The target is an ABM domain-containing protein from Actinomycetota, and the sequence used here may be just one domain of it.

Target sequence: MIVVAKPALLAKLTAKDGQRDALLSVIADLGMRNVSGETGTEVYVAHKDQNDENVVWFYEMYSDNDALAAHGGSDAMKDFGRATGDYMSSRAELIFLEPVCAKGLEL

Its binding site combines a helical surface, a neighbouring strand and the loop that leads into that strand. The binder is an antibody Fv.

Starting design: VH: QVQLVQSGAEVKKPGASVKVSCKASGYNFATSEMHWVRQAPGQGLEWMGWIIPILGITNYAQKVQGRVTMTADTSTSTAYMDLRSLRSDDTAVYYCARMDWNGENTVWGQGTTVTVSS VL: DIVMTQTPLSLSVTPGQPASISCKSSQSFPNPDLLYLFYWYLQKPGQPPQLLIYEVSKRASGVPDRFSGSGSGTDFTLKISRVEAEDVGIYYCMQSVFDPFTFGQGTKVEIK

Modelled complex:
Amino acid sequence: MIVVAKPALLAKLTAKDGQRDALLSVIADLGMRNVSGETGTEVYVAHKDQNDENVVWFYEMYSDNDALAAHGGSDAMKDFGRATGDYMSSRAELIFLEPVCAKGLEL
Amino acid sequence: QVQLVQSGAEVKKPGASVKVSCKASGYNFATSEMHWVRQAPGQGLEWMGWIIPILGITNYAQKVQGRVTMTADTSTSTAYMDLRSLRSDDTAVYYCARMDWNGENTVWGQGTTVTVSS
Amino acid sequence: DIVMTQTPLSLSVTPGQPASISCKSSQSFPNPDLLYLFYWYLQKPGQPPQLLIYEVSKRASGVPDRFSGSGSGTDFTLKISRVEAEDVGIYYCMQSVFDPFTFGQGTKVEIK
């Protein structure tokens, strides 16, 4: 059996000054609700940057490219983009990754 | 080498549509933003939008919103820009451009001339 | 929309002399760490645009060190320390901090 690597990414979200907590509230509510029914979204973790008070990091991992495309192109993600946009000082930066090895995740 | 090769020149009448293709090679097409920029004769550059091919998500300039559709076929590494309801002021050279987040690895296609005349 | 205003719109330069192009944005970029979303392009006659400078001041691969960029806030500058014949064309600044991405109106550089 050929094992195909699951796609993953980091997303860097930069909030407007003083607005990271408001951005995180949208993520914790709407963002987590949006992915709760997505069986192909296997990992979806939001983090505060410990050095830059405006920065949130997402790590995301998907079952396959179709799951990633379904998540990224969904109406829920368009709604999420609208709900978060007023808190952000720029567009999100996306860094696409291929996982190689892991503890705590099933590849 | 990174290369973007665009489809050939088009002549269209007002009200028609045009679909310009952009075939990419030499980089990871699926995960890099593909931008479309146009330049009317004797004028500056005007950004039209972008697509992230693997996600299929797009962002269009408001001026062309509703008339443009950007798509990508990751199996052929080809991006497409479809502009509908053409007007004479859509006459321009249309460029595709691969841009990464900070722009460091930006590469432009050769351009596709689209002429809209009655 | 962020308006990027270039001055001058046209330069005629004796070979070997310096040139300076200003680009002013209609709004400040709100986070200094976002300066990496500011660029300069050169469009030589009959060619597509090519990247000269990214992140305000970093030269793209293959760009000679006679090109330098600087700026902050709303004011950005491209300098050419010694203009050569191959530098002829139209120079554009661009920002990608805010949608839509916008270009300056261009500065045509010619040799006297």

Binder residues carry the prefix H: for the heavy chain or L: for the light chain, and target residues have no prefix. Numbering runs sequentially along each chain rather than following an antibody scheme. Every structure and binding outcome here comes from computation, not experiment.

The helical part of the site lies between Asn65 and Lys78, the loop runs from Met88 to Ala92, and the strand presents Glu93, Leu94 and Phe96. In the starting design, H:Thr31, H:Ile52, H:Ile54 and H:Leu55 gather around Phe96, and CDR-H2 extends over Asn65, Leu68 and Gly72. Arg91 forms a salt bridge with H:Glu33 and lies against H:Trp101 and L:Phe101. Each variant is built on the best design so far, called the parent sequence.

Relative to the starting design, H:Leu55Met with H:Trp101Tyr makes the Fv a better predicted binder. In CDR-H2, the longer, unbranched methionine keeps leucine's contacts with Leu68 and Phe96 and also reaches Gly72. In CDR-H3, tyrosine gives up tryptophan's contact with Ala92 and its hydrogen bond to Glu93, but still rests on Arg91 and Glu93 and now hydrogen bonds with Arg91. L:Val97 also settles against Ser90 and pairs its backbone with that of Arg91. Either substitution could account for the gain, and both are carried forward.

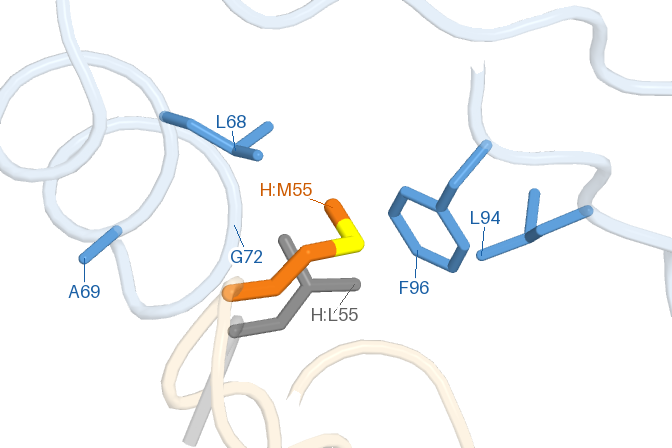
H:Leu55Met is shown with the old side chain in gray, the new one in orange, and target residues Leu68, Ala69, Gly72, Leu94 and Phe96 in blue. Only one of the repeated predictions is pictured each time, with dashes for its possible hydrogen bonds; the text counts only contacts that most of the models share.

The H:Gly56Ala variant looks like a better binder than the parent sequence in the model. This CDR-H2 glycine only grazes Gly73, whereas alanine sits against Ala69. Its neighbours gain too, with H:Ile57 reaching Met77 and H:Thr58 hydrogen bonding to Lys78. The added methyl group probably helps seat the whole loop along the helix. Alanine joins the parent sequence.

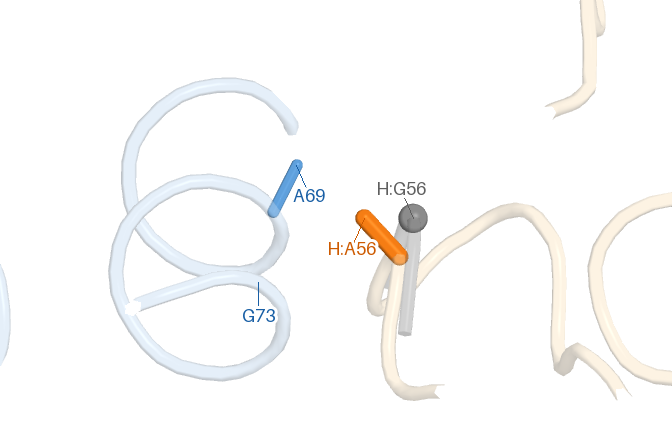
H:Gly56Ala is shown beside target residues Ala69 and Gly73.

If L:Ser96His with L:Phe101Arg is tested, it is expected to come out behind the parent sequence. Both positions are in CDR-L3 and face Arg91. Histidine keeps serine's backbone hydrogen bond to that residue and adds another bond. The new arginine, however, puts a positive charge beside Arg91 where a neutral ring used to lie, and H:Tyr101 loses its bond to the Arg91 backbone. Repulsion is a plausible cause, though the substitutions are not separated. Neither is kept.

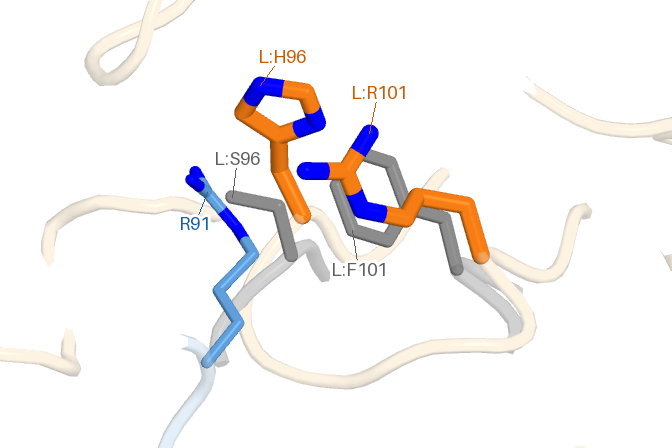
L:Ser96His and L:Phe101Arg are shown with target residue Arg91.

Relative to the parent sequence, H:Tyr101Arg gives a roughly equivalent predicted binder. Tyrosine's packing and hydrogen bonds with Arg91 disappear, and like charges are brought close together. In exchange, arginine stays against Glu93 and forms a salt bridge with it. The gain and losses appear to cancel, and tyrosine stays.

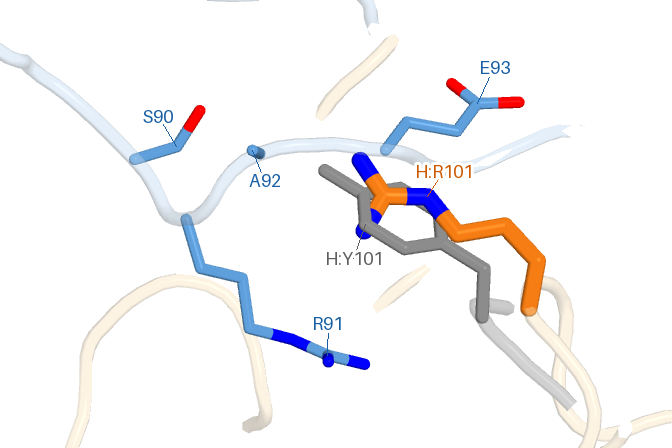
H:Tyr101Arg is shown with target residues Ser90, Arg91, Ala92 and Glu93.

The variant combining H:Asp100Ile and L:Phe101Tyr looks like a far worse binder than the parent sequence in the prediction. In the parent sequence, H:Asp100 of CDR-H3 only brushes Arg91, while L:Phe101 lies against it. The variant cannot be placed reliably on the target, so there are no new contacts to explain the result. Removing an acid near Arg91 or adding a hydroxyl to the ring beside it might each be disruptive. Both substitutions are dropped.

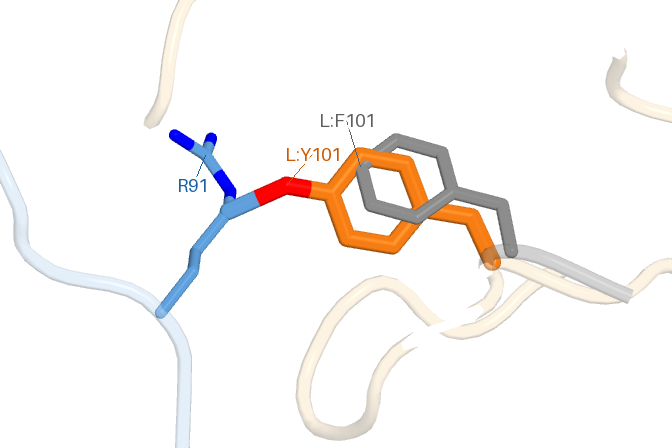
L:Phe101Tyr is shown with target residue Arg91.

If tested, H:Thr31Gly with L:Val97Gln is predicted to fall behind the parent sequence. In CDR-L3, glutamine preserves valine's contacts with Ser90 and Arg91 and adds a hydrogen bond to the Ser89 backbone, while H:Tyr101 gains one to Ser90. In CDR-H1, though, glycine gives up nearly all of threonine's contact with Phe96, and CDR-H2 lets go of Met77 and Lys78. The heavy-chain losses seem to outweigh the new bonds, and the parent sequence stands.

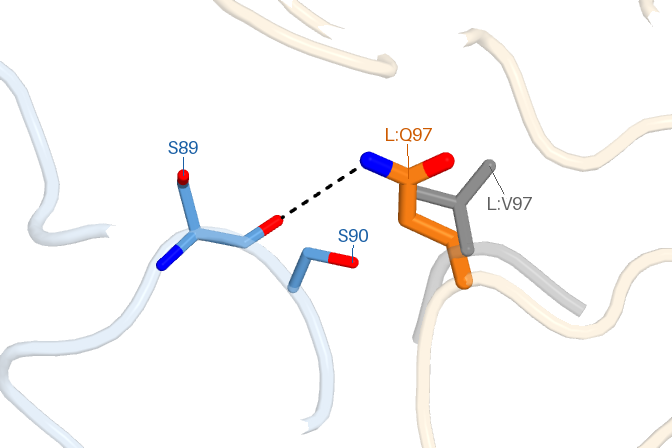
L:Val97Gln is shown beside target residues Ser89 and Ser90.

Compared with the parent sequence, L:Leu34Ile leaves predicted binding about the same. This CDR-L1 leucine touches Ser90, and its isomer touches Ser89 as well. Rearranging a hydrocarbon side chain against small polar residues probably buries little extra hydrophobic surface, so an added contact need not mean a gain. Leucine is retained.

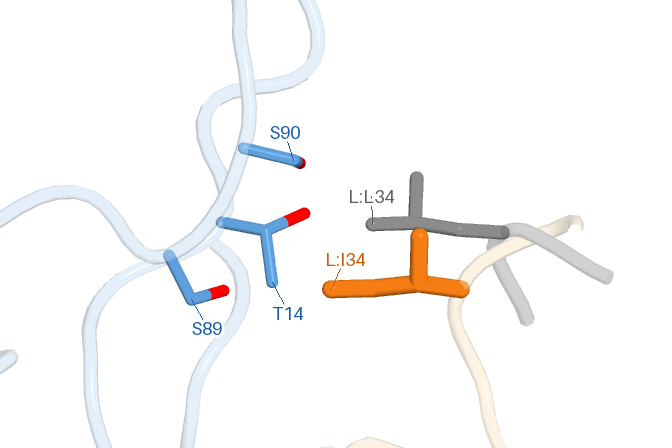
L:Leu34Ile is shown with target residues Thr14, Ser89 and Ser90.

The variant with H:Ala56Val and L:Asn31Thr is modelled as a worse binder than the parent sequence. Valine touches Gly73 as well as Ala69, but H:Thr58 loses its hydrogen bond to Lys78, perhaps because the branched side chain shifts the loop. In CDR-L1, asparagine's glancing contacts with Thr14 and Ser89 give way to a threonine with no lasting contact. Either change could contribute, and neither is kept.

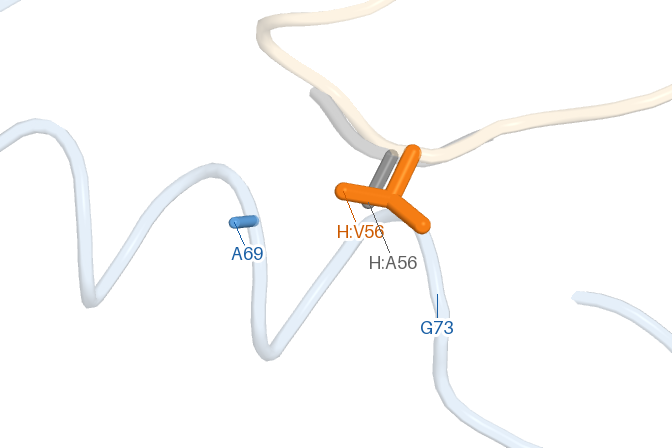
H:Ala56Val is shown beside target residues Ala69 and Gly73.

If H:Met55Trp with L:Asp33Tyr is tested, it is expected to come out far behind the parent sequence. At this stage H:Met55 fits among Leu9, Leu68, Gly72 and Phe96 and shares a backbone hydrogen bond with Gly73, while L:Asp33 of CDR-L1 has no consistent partner. The variant yields no trustworthy arrangement of the complex. A rigid indole may be too bulky for methionine's space, but the contacts cannot confirm this or clear the tyrosine. The pair is discarded.

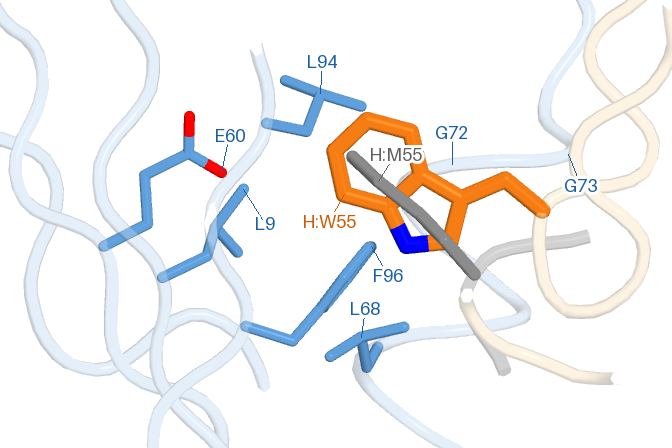
H:Met55Trp is shown among target residues including Leu9, Leu68, Gly72, Gly73 and Phe96.

Relative to the parent sequence, H:Ile54Met with H:Tyr101Arg makes the Fv a poorer predicted binder. Arginine again trades tyrosine's hold on Arg91 for a salt bridge with Glu93. In CDR-H2, methionine keeps isoleucine's contacts with Leu68 and Phe96 but loses Asn65. Since H:Tyr101Arg alone is about neutral on this same background, suspicion falls on H:Ile54Met or on the combination. Isoleucine's compact branched shape may fit this spot better. Neither substitution is adopted.

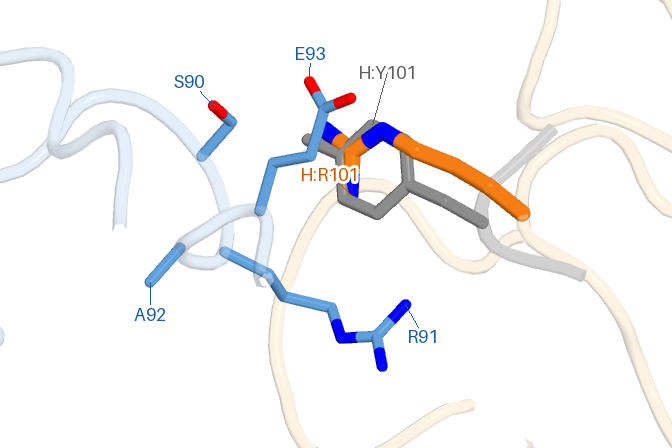
H:Tyr101Arg is shown alongside the target segment from Ser90 to Glu93.

The L:Asp33Glu variant looks neither better nor worse than the parent sequence in predicted binding. The substitution keeps the negative charge and lengthens the side chain by one methylene group. Neither acid holds a steady contact with the target, which fits the lack of effect. Aspartate remains.

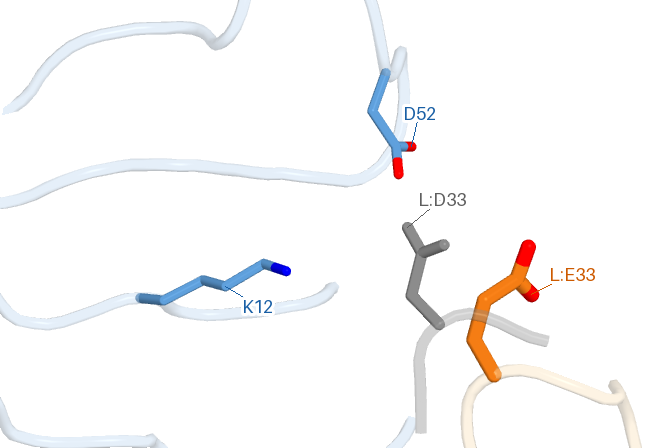
L:Asp33Glu is shown with target residues Lys12 and Asp52.

If H:Ile57Met with L:Val97Arg is tested, it is expected to come out ahead of the parent sequence. Arginine keeps valine's packing on Ser90 and its backbone pairing with Arg91, and adds a hydrogen bond to the Ser89 backbone. Methionine stays on Gly72 but loses isoleucine's contact with Met77, and the backbone of H:Tyr101 no longer bonds to Arg91. The Ser89 bond is the visible gain, yet glutamine makes the same contacts in the earlier, unfavorable pairing with H:Thr31Gly, so credit cannot go to that bond alone. Both substitutions enter the parent sequence.

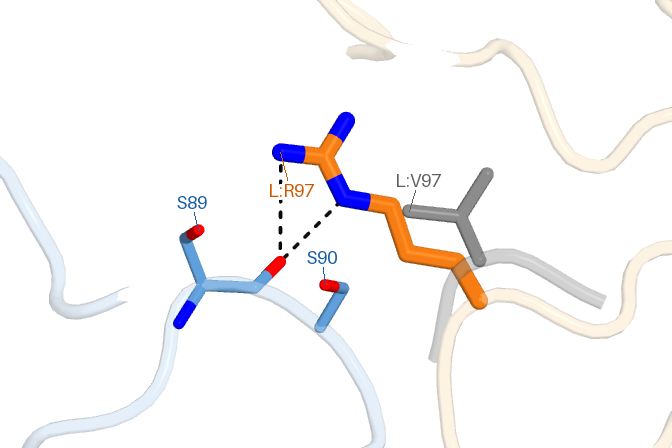
L:Val97Arg is shown beside target residues Ser89 and Ser90.

Against this parent sequence, H:Glu33Trp with H:Met57Thr gives a poorer predicted binder. Tryptophan in CDR-H1 reaches Leu94 but removes the glutamate's salt bridge with Arg91. Threonine replaces methionine's packing on Gly72 with a hydrogen bond to its backbone, and H:Ala56 comes away from Ala69. Arg91 picks up hydrogen bonds with H:Tyr101 and L:Ser96, but these apparently do not repay the lost charge pair and helix packing. The variant is set aside.

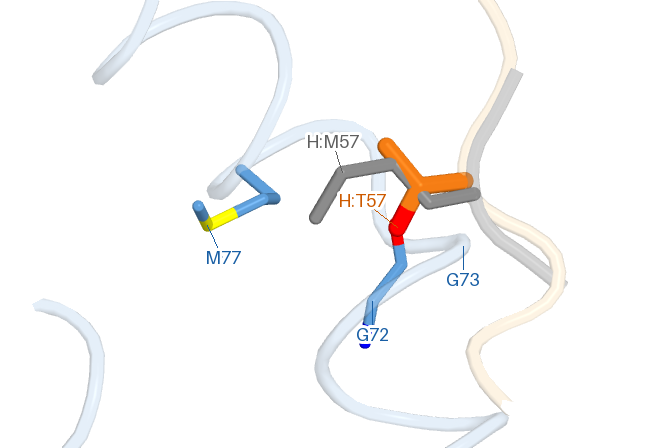
H:Met57Thr is shown with target residues Gly72, Gly73 and Met77.

The variant carrying H:Met55Arg and H:Tyr101Lys looks like a far worse binder than the parent sequence in the model. Arginine keeps methionine's packing partners and adds Leu94, but loses the backbone bond to Gly73. The contact of H:Ala56 with Ala69 and the backbone bond from H:Thr58 to Lys78 also go. Lysine abandons tyrosine's contacts with Arg91 and forms a salt bridge with Glu93. A similar trade by H:Tyr101Arg is about neutral on an earlier background, so the likelier problem is the cost of placing a charge in the hydrophobic surroundings of H:55. Neither substitution is kept.

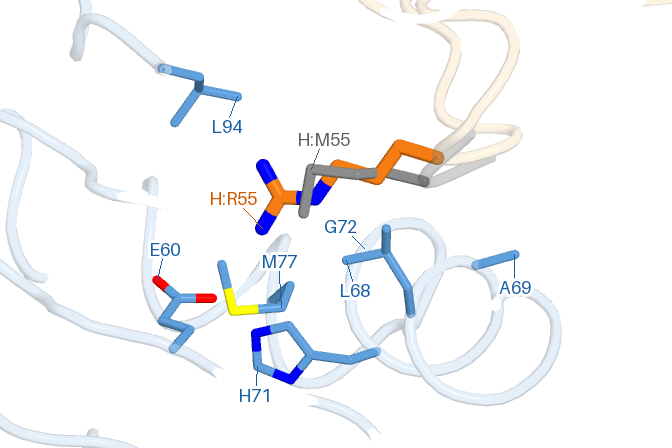
H:Met55Arg is shown among target residues including Glu60, Leu68, His71, Gly72 and Leu94.

If tested, H:Thr31Val with H:Tyr101Phe is predicted to come out about level with the parent sequence. Each substitution loses a hydroxyl while largely preserving shape. Valine rests on Phe96 as threonine does, and phenylalanine still lies against Arg91 and Glu93, although without tyrosine's hydrogen bond to the Arg91 backbone. Neither hydroxyl seems essential, unless opposing effects are cancelling. The parent sequence is unchanged.

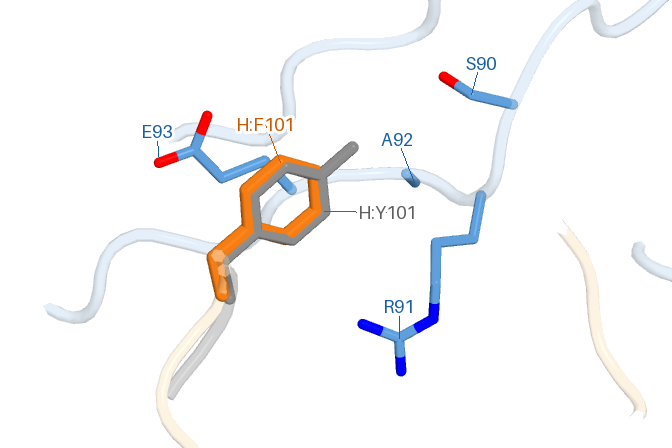
H:Tyr101Phe is shown with target residues Ser90, Arg91, Ala92 and Glu93.

The best design of the series carries H:Leu55Met, H:Gly56Ala, H:Ile57Met, H:Trp101Tyr and L:Val97Arg. It is predicted to bind far better than the starting design, and its interface is modelled with confidence.

Final design: VH: QVQLVQSGAEVKKPGASVKVSCKASGYNFATSEMHWVRQAPGQGLEWMGWIIPIMAMTNYAQKVQGRVTMTADTSTSTAYMDLRSLRSDDTAVYYCARMDYNGENTVWGQGTTVTVSS VL: DIVMTQTPLSLSVTPGQPASISCKSSQSFPNPDLLYLFYWYLQKPGQPPQLLIYEVSKRASGVPDRFSGSGSGTDFTLKISRVEAEDVGIYYCMQSRFDPFTFGQGTKVEIK

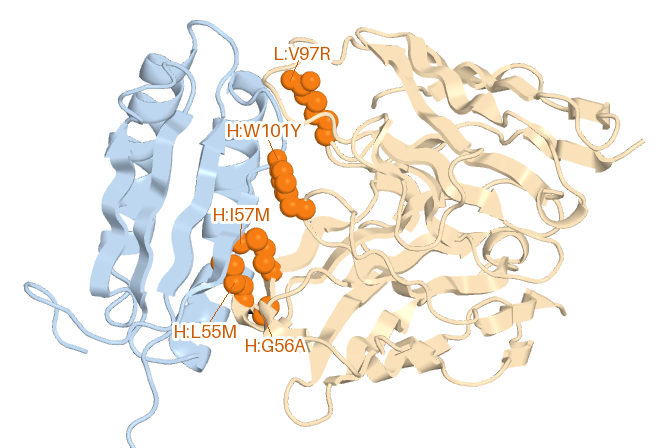
The whole final complex is shown with the target in pale blue, the binder in pale orange, and side chains that differ from the start as orange spheres.

The predictions favor a binder that treats the two halves of this site differently. Over Phe96 and the helix, they favor uncharged side chains of well-matched size: threonine or valine at H:31, isoleucines at H:52 and H:54, a flexible methionine at H:55, a small alanine at H:56 and methionine at H:57, with H:Thr58 hydrogen bonding to Lys78. Only the gain from alanine is isolated by a single substitution.

Around Arg91, they favor acids, aromatic rings and hydrogen bonds to the target's backbone. In the final design, H:Glu33 and L:Asp99 form salt bridges with Arg91, while H:Tyr101 and L:Phe101 lie against it. L:Phe98 covers Met88 to Ser90, and the long, polar L:Arg97 bonds to the loop's backbone. There is some latitude at H:101, where phenylalanine or an arginine paired with Glu93 appears tolerated, and conservative substitutions at L:33 and L:34 matter little.

The cautions come from paired substitutions and so remain inferences. The predictions argue against great bulk or charge at H:55, branching at H:56, methionine at H:54, removing the side chain at H:31, replacing the acids at H:33 or H:100 with hydrophobic residues, and putting a positive charge or a hydroxyl at L:101 beside Arg91.